Mutations at a nanobody interface with a MaoC-like domain

The site on this MaoC-like domain-containing protein from Hyphomicrobiales poses a problem of mixed chemistry. A binder must accommodate a strand with hydrogen-bonding backbone groups, a helix bearing charged, polar and aliphatic side chains, and an irregular N-terminal segment. All structures and outcomes here come from computation, and none reflects a measured affinity.

Target sequence: MSGAQTDLPVWVFDDFSPGQPLGNFAITLDDAHLDNWTAIYGERKSNESVPAGMLVAAMMEAYLNAAQPRPPGNIHASQKLVFGRSVKAGDKLEAQVSCLSKERRKERGWVTFGVVLSVEGQDVLNGEIRTIWAR

Starting nanobody: QVQLVESGGGLVQAGGSLRLSCAASGSIFNFPYMGWYRQAPGKQREVVATSFGPSRTKYADSVKGRFTISRDNDKNTVDLQMNNLKPEDTADYYCRAVRISFSLTEEDYWGQGTQVTVSS

Predicted structure:
Amino acid sequence: MSGAQTDLPVWVFDDFSPGQPLGNFAITLDDAHLDNWTAIYGERKSNESVPAGMLVAAMMEAYLNAAQPRPPGNIHASQKLVFGRSVKAGDKLEAQVSCLSKERRKERGWVTFGVVLSVEGQDVLNGEIRTIWAR
Amino acid sequence: QVQLVESGGGLVQAGGSLRLSCAASGSIFNFPYMGWYRQAPGKQREVVATSFGPSRTKYADSVKGRFTISRDNDKNTVDLQMNNLKPEDTADYYCRAVRISFSLTEEDYWGQGTQVTVSS
């Protein structure tokens, strides 16, 4: 996110605390969103669950919009995904982003983020995103 | 396509109150940044109040203590409660929302505006 548009300093490694909430986002996936996905990535059967790829995309967008503004040069090192219940069109997804842990190893600042997608309090996707934070 | 829709503007006597509301439609995400800006005739647009993340808010000095910004992330809305209004608060009020897309592109949206007129 451009620093010219915000009044807030960028997030640096020292700003993170394990357990810290970083953002909460609400997402409604309607038929138009599913139709757009199908137009890009191919047909799915009607009334089927939301594709796993859409859930991963939702997770990534929640993650990218948390802890902003960010310094340039952050590295997405790895991720771990655990899928839960299925999702249908019209379900209201909630995404909660948090800092799970941080560790400075040698000269690198490792930050692990958690993203939990849920519907009515039931887990849809638990993601862990392991990063090297640039500053 | 995302659209921001403001409501709640109007004519009010000095000392009165108004509540502005802004809803983002067509988005599958809440915006991490939402804010209110205003532009009086012949003046540049200025920030009034901003909301960023879970609890970060900021107000222009001229409205601090009189205006309150609030968010409803479930409804993807941001409101501005304006109390003790003064004639100098007369302006077009604009909602702004900013997010980052999956492609790391910054998406910056503005509403059409709602007019607030404060008479003496």

Numbering is sequential along each chain and follows no antibody scheme. Residues belong to the nanobody unless assigned to the target. Each step mutates the incumbent, the best design so far, and is compared with it.

1. Leu104→Gly removes a CDR3 side chain that rests against target Leu64. Predicted affinity increases, and the mutation is kept. Gly104 only grazes that leucine, while Asn30 and Arg56 lose packing against target Ala26 and Trp11, respectively. The contacts do not explain the gain, although glycine may relieve strain in the loop.

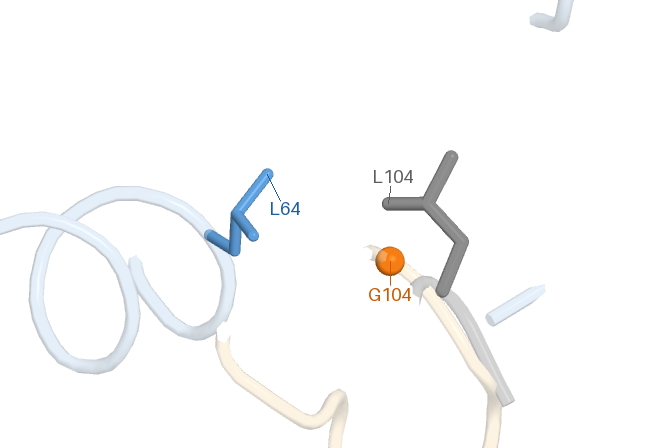
Leu104→Gly beside target Leu64, with the old side chain gray, the new one orange and target residues blue. Here and below, any dashes link polar atoms that lie close in one sampled model; the text goes by what most predictions agree on, which may be fewer bonds.

2. Asn30→Lys in CDR1 is paired with Arg56→Ser in CDR2. Asn30 contacts target Phe25 and hydrogen-bonds to target Ala26, while Arg56 contacts target Leu8 and bonds to the backbone of target Gln68. A large predicted loss follows, and the pair is discarded. No reliable pose emerges, possibly because two polar attachments are disturbed at once.

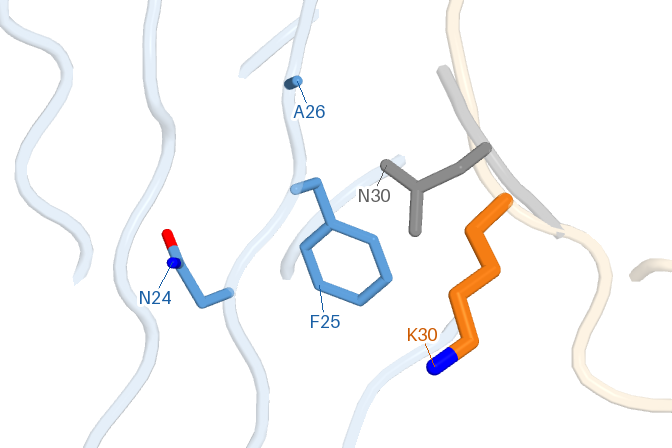
Asn30→Lys with target Asn24, Phe25 and Ala26.

3. Phe52→Thr replaces a CDR2 ring lying against target Met1, Thr6, Leu8, Gln68 and Pro69, and Glu107→Arg changes a CDR3 residue with no persistent contact. The pair is predicted to boost binding and is carried forward. Thr52 still meets target Gln68 and Pro69 and adds a hydrogen bond to the former's backbone, while Arg107 stays unengaged. Among nearby changes, Tyr33 reaches target Gln5 and Arg56 regains target Trp11. A small polar residue may seat CDR2 better, though the charge reversal could also contribute.

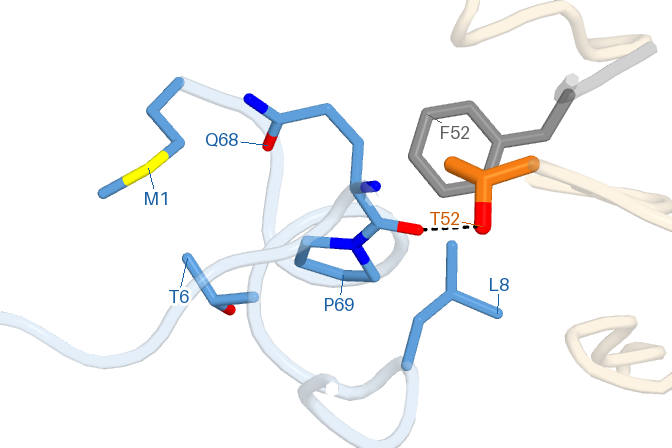
Phe52→Thr with target Met1, Thr6, Leu8, Gln68 and Pro69.

4. Phe29→Trp enlarges a CDR1 residue that skims target Ala26. Alongside it, Arg56→Ile replaces a residue that now bonds to the backbone of target Pro9, lies against target Trp11 and forms a salt bridge with target Asp15. Predicted affinity decreases sharply, and the incumbent stands. In a shifted pose, Trp29 meets target Phe25, Ile27 and Glu61, and Ile56 retains only target Trp11. Losing the arginine's polar bonds is a plausible cause, inseparable here from the tryptophan's bulk.

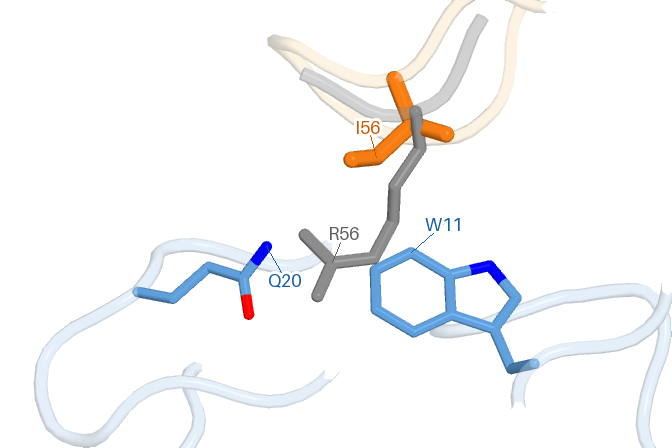
Arg56→Ile with target Trp11 and Gln20, the old binder overlaid on the new pose.

5. Asn30→Ser shortens a residue that contacts target Phe25 and bonds to the backbone of target Asn24, while Thr50→Val alters a CDR2 residue grazing target Leu8. The result is a predicted loss, and neither is kept. Ser30 retains the packing without the hydrogen bond, Val50 remains peripheral, and Tyr33 leaves target Gln5. These lost contacts may outweigh a new one between Phe29 and target Glu61.

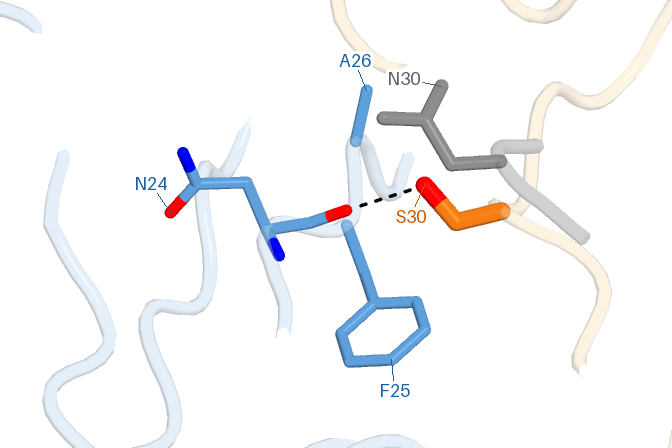
Asn30→Ser with target Asn24, Phe25 and Ala26.

6. Asn30→Gly removes the same side chain from target Asn24 and Phe25, and Phe102→Ala trims a CDR3 ring resting on target Ala57 and Glu61. Predicted affinity increases, and both join the incumbent. Gly30 makes little contact, but Ala102 keeps both partners. Ser27 gains a backbone hydrogen bond with target Thr28, while Ile28 and Phe29 settle against target Ile27 and Phe25. Reduced bulk may let CDR1 align with the strand, though neither mutation can be credited alone.

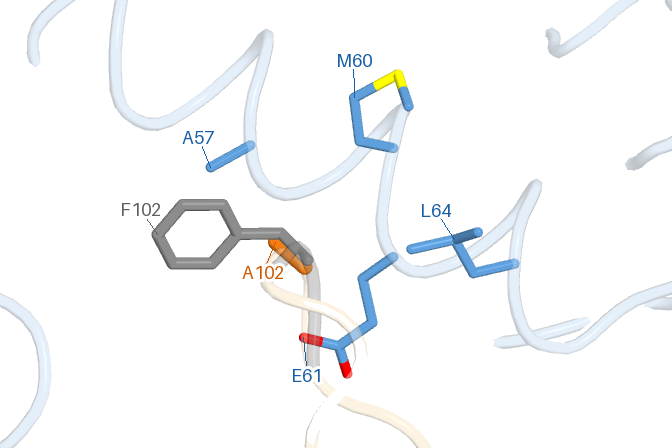
Phe102→Ala with target Ala57, Met60, Glu61 and Leu64.

7. Ile28→His and Phe29→Ser change adjacent CDR1 residues, the first lying on target Ile27 and the second on target Phe25 and Ala26. Predicted affinity is essentially unchanged, so the incumbent stays. His28 still meets target Ile27, and Ser29 loses the ring's packing but preserves a backbone bond to target Ala26. Glu106 loses packing against target Ser2. New contacts from Arg99 to target Ala26 and Asn65 may compensate.

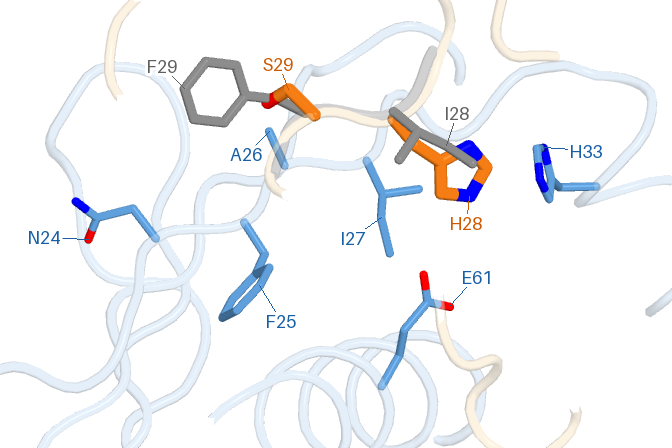
Ile28→His and Phe29→Ser with target Asn24 through Ile27, His33 and Glu61.

8. Ile28→His, at the contact with target Ile27, is now combined with Ser101→Asp, at a CDR3 position brushing target Glu61 and Leu64. The pair is predicted to diminish binding greatly and is dropped. The pose shifts, with His28 bonding to target Thr28 and Glu61 as Ser27 and Phe29 lose their backbone bonds to the strand. Asp101 remains marginal. Disrupted strand pairing is a likely cause, and repulsion from target Glu61 may add to it.

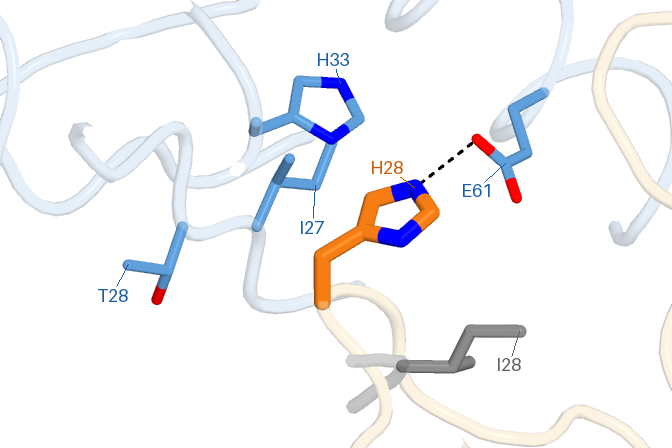
Ile28→His with target Ile27, Thr28, His33 and Glu61, the old binder overlaid on the new pose.

9. Phe29→Ser removes the ring from target Phe25 and Ala26, while Glu106→Tyr replaces a CDR3 residue hydrogen-bonded to target Ser2. Predicted affinity decreases, and both are set aside. Ser29 holds its backbone bond, but Tyr106 finds no lasting partner. The cost probably reflects lost packing, the lost N-terminal bond, or both.

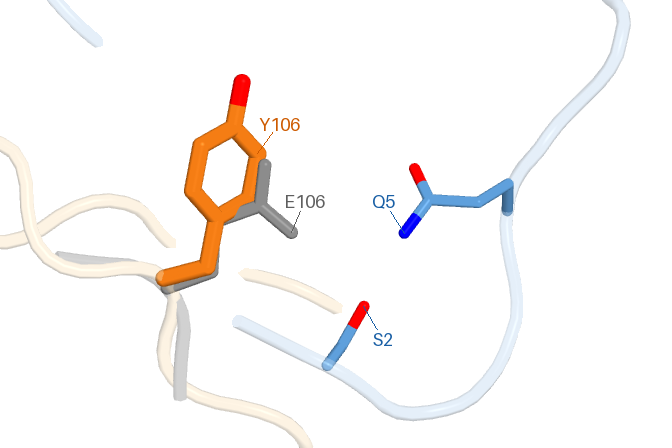
Glu106→Tyr with target Ser2 and Gln5.

10. Pro32→Tyr changes a CDR1 residue nestled against target Asn65 and Gln68, and Lys58→Arg changes a CDR2 residue touching target Asp7. The predicted loss is large, and the incumbent remains. Tyr32 keeps the same partners, and Arg58 engages target Asp7 through Pro9, but the pose moves and Ser27, Ile28 and Phe29 all lose strand contacts. Proline's compact, rigid ring may help position CDR1, although its role is not isolated.

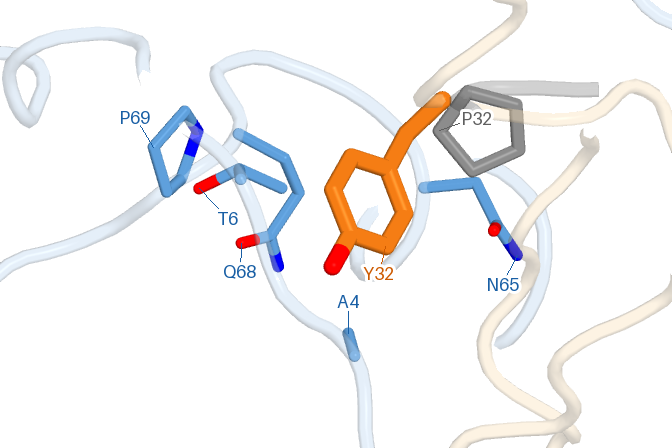
Pro32→Tyr with target Ala4, Thr6, Asn65, Gln68 and Pro69.

11. Ser27→Arg lengthens the CDR1 residue paired with the backbone of target Thr28, and Lys58→Leu removes a charge beside target Asp7. Together they are predicted to diminish binding and are not retained. Arg27 keeps the pairing and adds a salt bridge to target Asp30 and a hydrogen bond to target His33. Leu58 touches target Asp7 and Leu8, while Phe29 leaves target Phe25. The new polar bonds may not repay the lost packing and the lysine's charge complementarity.

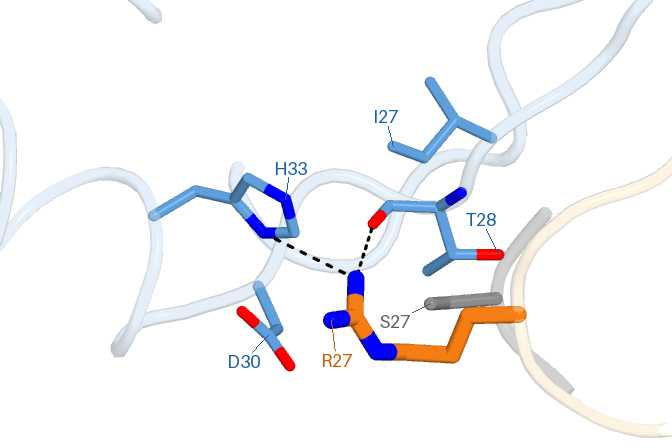
Ser27→Arg with target Ile27, Thr28, Asp30 and His33.

12. Ile28→His alone replaces the aliphatic contact with target Ile27. Predicted affinity decreases steeply, and the mutation is rejected. As in step 8, His28 bonds to target Thr28 and Glu61, the flanking backbone bonds break, and Phe29 moves onto target Ile27, Glu61 and Ala62. Histidine thus suffices for a large predicted loss without Asp101. Its tolerance in step 7 suggests that the loop can accommodate it when residue 29 is small.

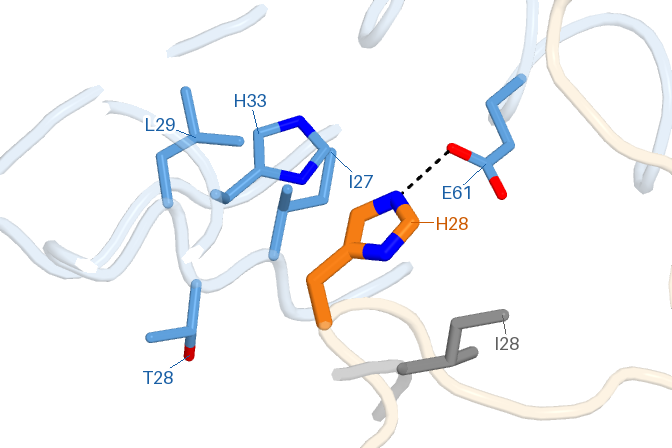
Ile28→His with target Ile27, Thr28, Leu29, His33 and Glu61, the old binder overlaid on the new pose.

13. In CDR1, Gly30→Ser adds a side chain near target Asn24 and Phe25, and Tyr33→Asn replaces a residue that covers target Ala4 and Gln5 and hydrogen-bonds to the latter. A large predicted loss rules out the pair. Asn33 has no stable contact, and Ser30 takes over the backbone bond to target Ala26 from Phe29 as Ser27 and Ile28 lose their strand contacts. Either the altered pairing or the missing tyrosine could be responsible.

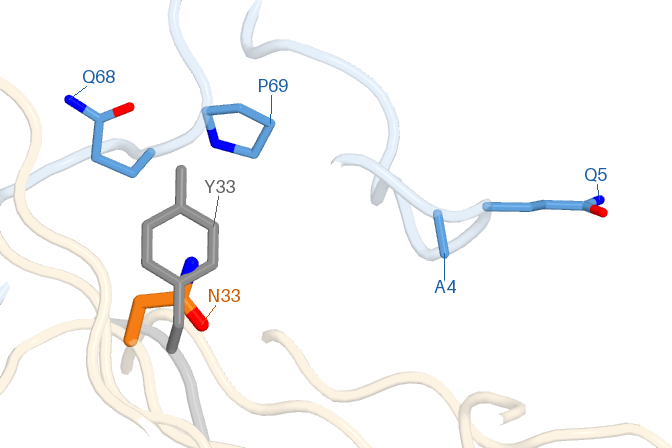
Tyr33→Asn with target Ala4, Gln5, Gln68 and Pro69.

14. Phe29→Ser again removes the ring from target Phe25 and Ala26, now with Glu106→Leu at the hydrogen bond to target Ser2. Predicted affinity decreases, leaving the incumbent in place. Ser29 keeps its backbone bond, and Leu106 rests against target Met1 and Ser2 without hydrogen bonding. Together with step 9, this suggests that glutamate's polar contact matters, though both steps also lack the Phe29 ring.

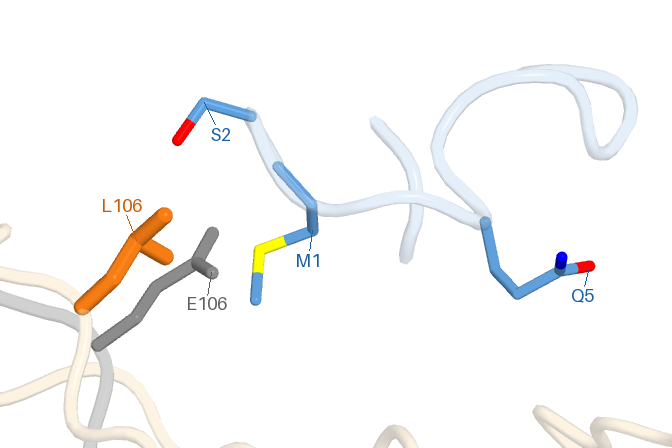
Glu106→Leu with target Met1, Ser2 and Gln5.

15. Arg99→Thr shortens the CDR3 residue that lies against target Glu61 and forms a salt bridge with it. This mutation is predicted to diminish binding severely and is discarded. Thr99 merely brushes target Asn65, and Phe29 loses packing against target Phe25 and Ala26. The arginine probably both balances the helix's negative charge and supports CDR1.

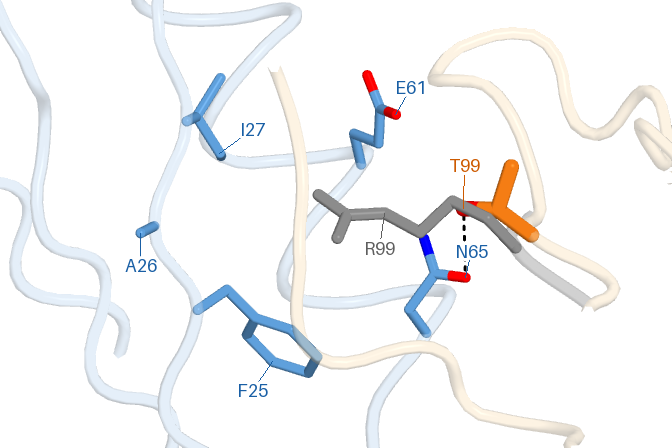
Arg99→Thr with target Phe25, Ala26, Ile27, Glu61 and Asn65.

16. Ser101→Phe enlarges a CDR3 residue in faint contact with target Glu61 and Leu64. It brings a large predicted loss and is not kept. Phe101 scarcely reaches target Leu64, while Ser27 and Phe29 lose their backbone bonds and Ile28 leaves target Ile27. The added bulk seems to disturb CDR1 indirectly while offering little packing in return.

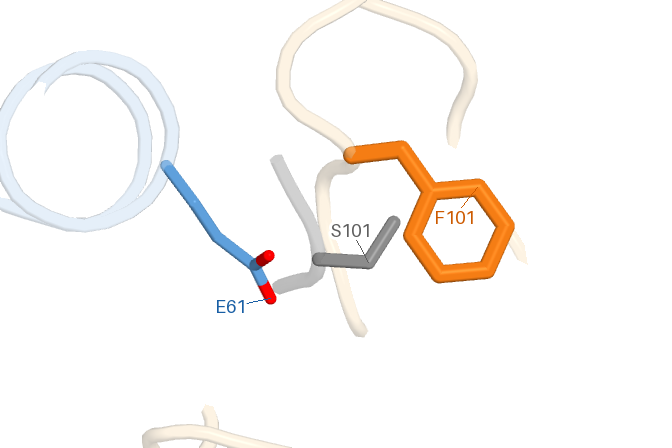
Ser101→Phe with target Glu61.

The best design is the incumbent from step 6, which carries Asn30→Gly, Phe52→Thr, Phe102→Ala, Leu104→Gly and Glu107→Arg. It shows a large predicted gain over the start, and its interface is modelled with confidence.

Final nanobody: QVQLVESGGGLVQAGGSLRLSCAASGSIFGFPYMGWYRQAPGKQREVVATSTGPSRTKYADSVKGRFTISRDNDKNTVDLQMNNLKPEDTADYYCRAVRISASGTERDYWGQGTQVTVSS

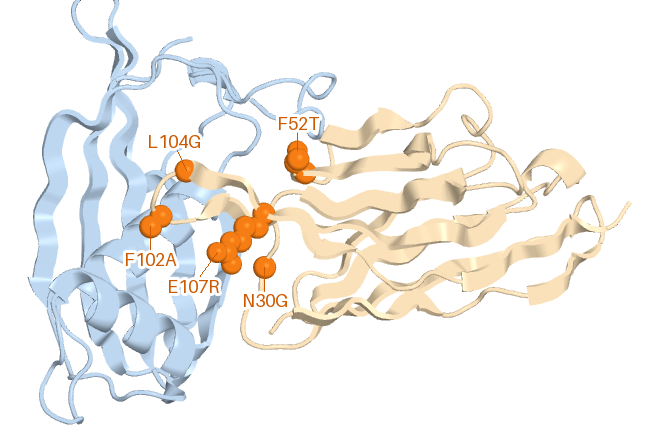
The final complex, with the target pale blue, the binder pale orange and side chains that differ from the start as orange spheres.

Along the strand, the predictions favor backbone pairing of Ser27 and Phe29 with target Thr28 and Ala26, supported by aliphatic Ile28 and the Phe29 ring. At the helix, they favor a long cationic side chain at 99 opposite target Glu61 and a small one at 101, with compact Pro32 and hydrophobic Ile100, which is never varied, beside target Asn65 and Gln68. Glycine is preferred to leucine at 104.

Paired mutations give more tentative support to small residues at 30 and 102, a small hydrogen-bonding residue at 52, and arginine at 56 opposite target Asp15. The same caution applies to aromatic Tyr33, cationic Lys58 and acidic Glu106 along the target's N-terminal segment. The predictions disfavor bulk at 101, loss of the Arg99 salt bridge, and histidine at 28 beside Phe29. More generally, they favor preserving CDR1's fit along the strand over adding contacts that displace it.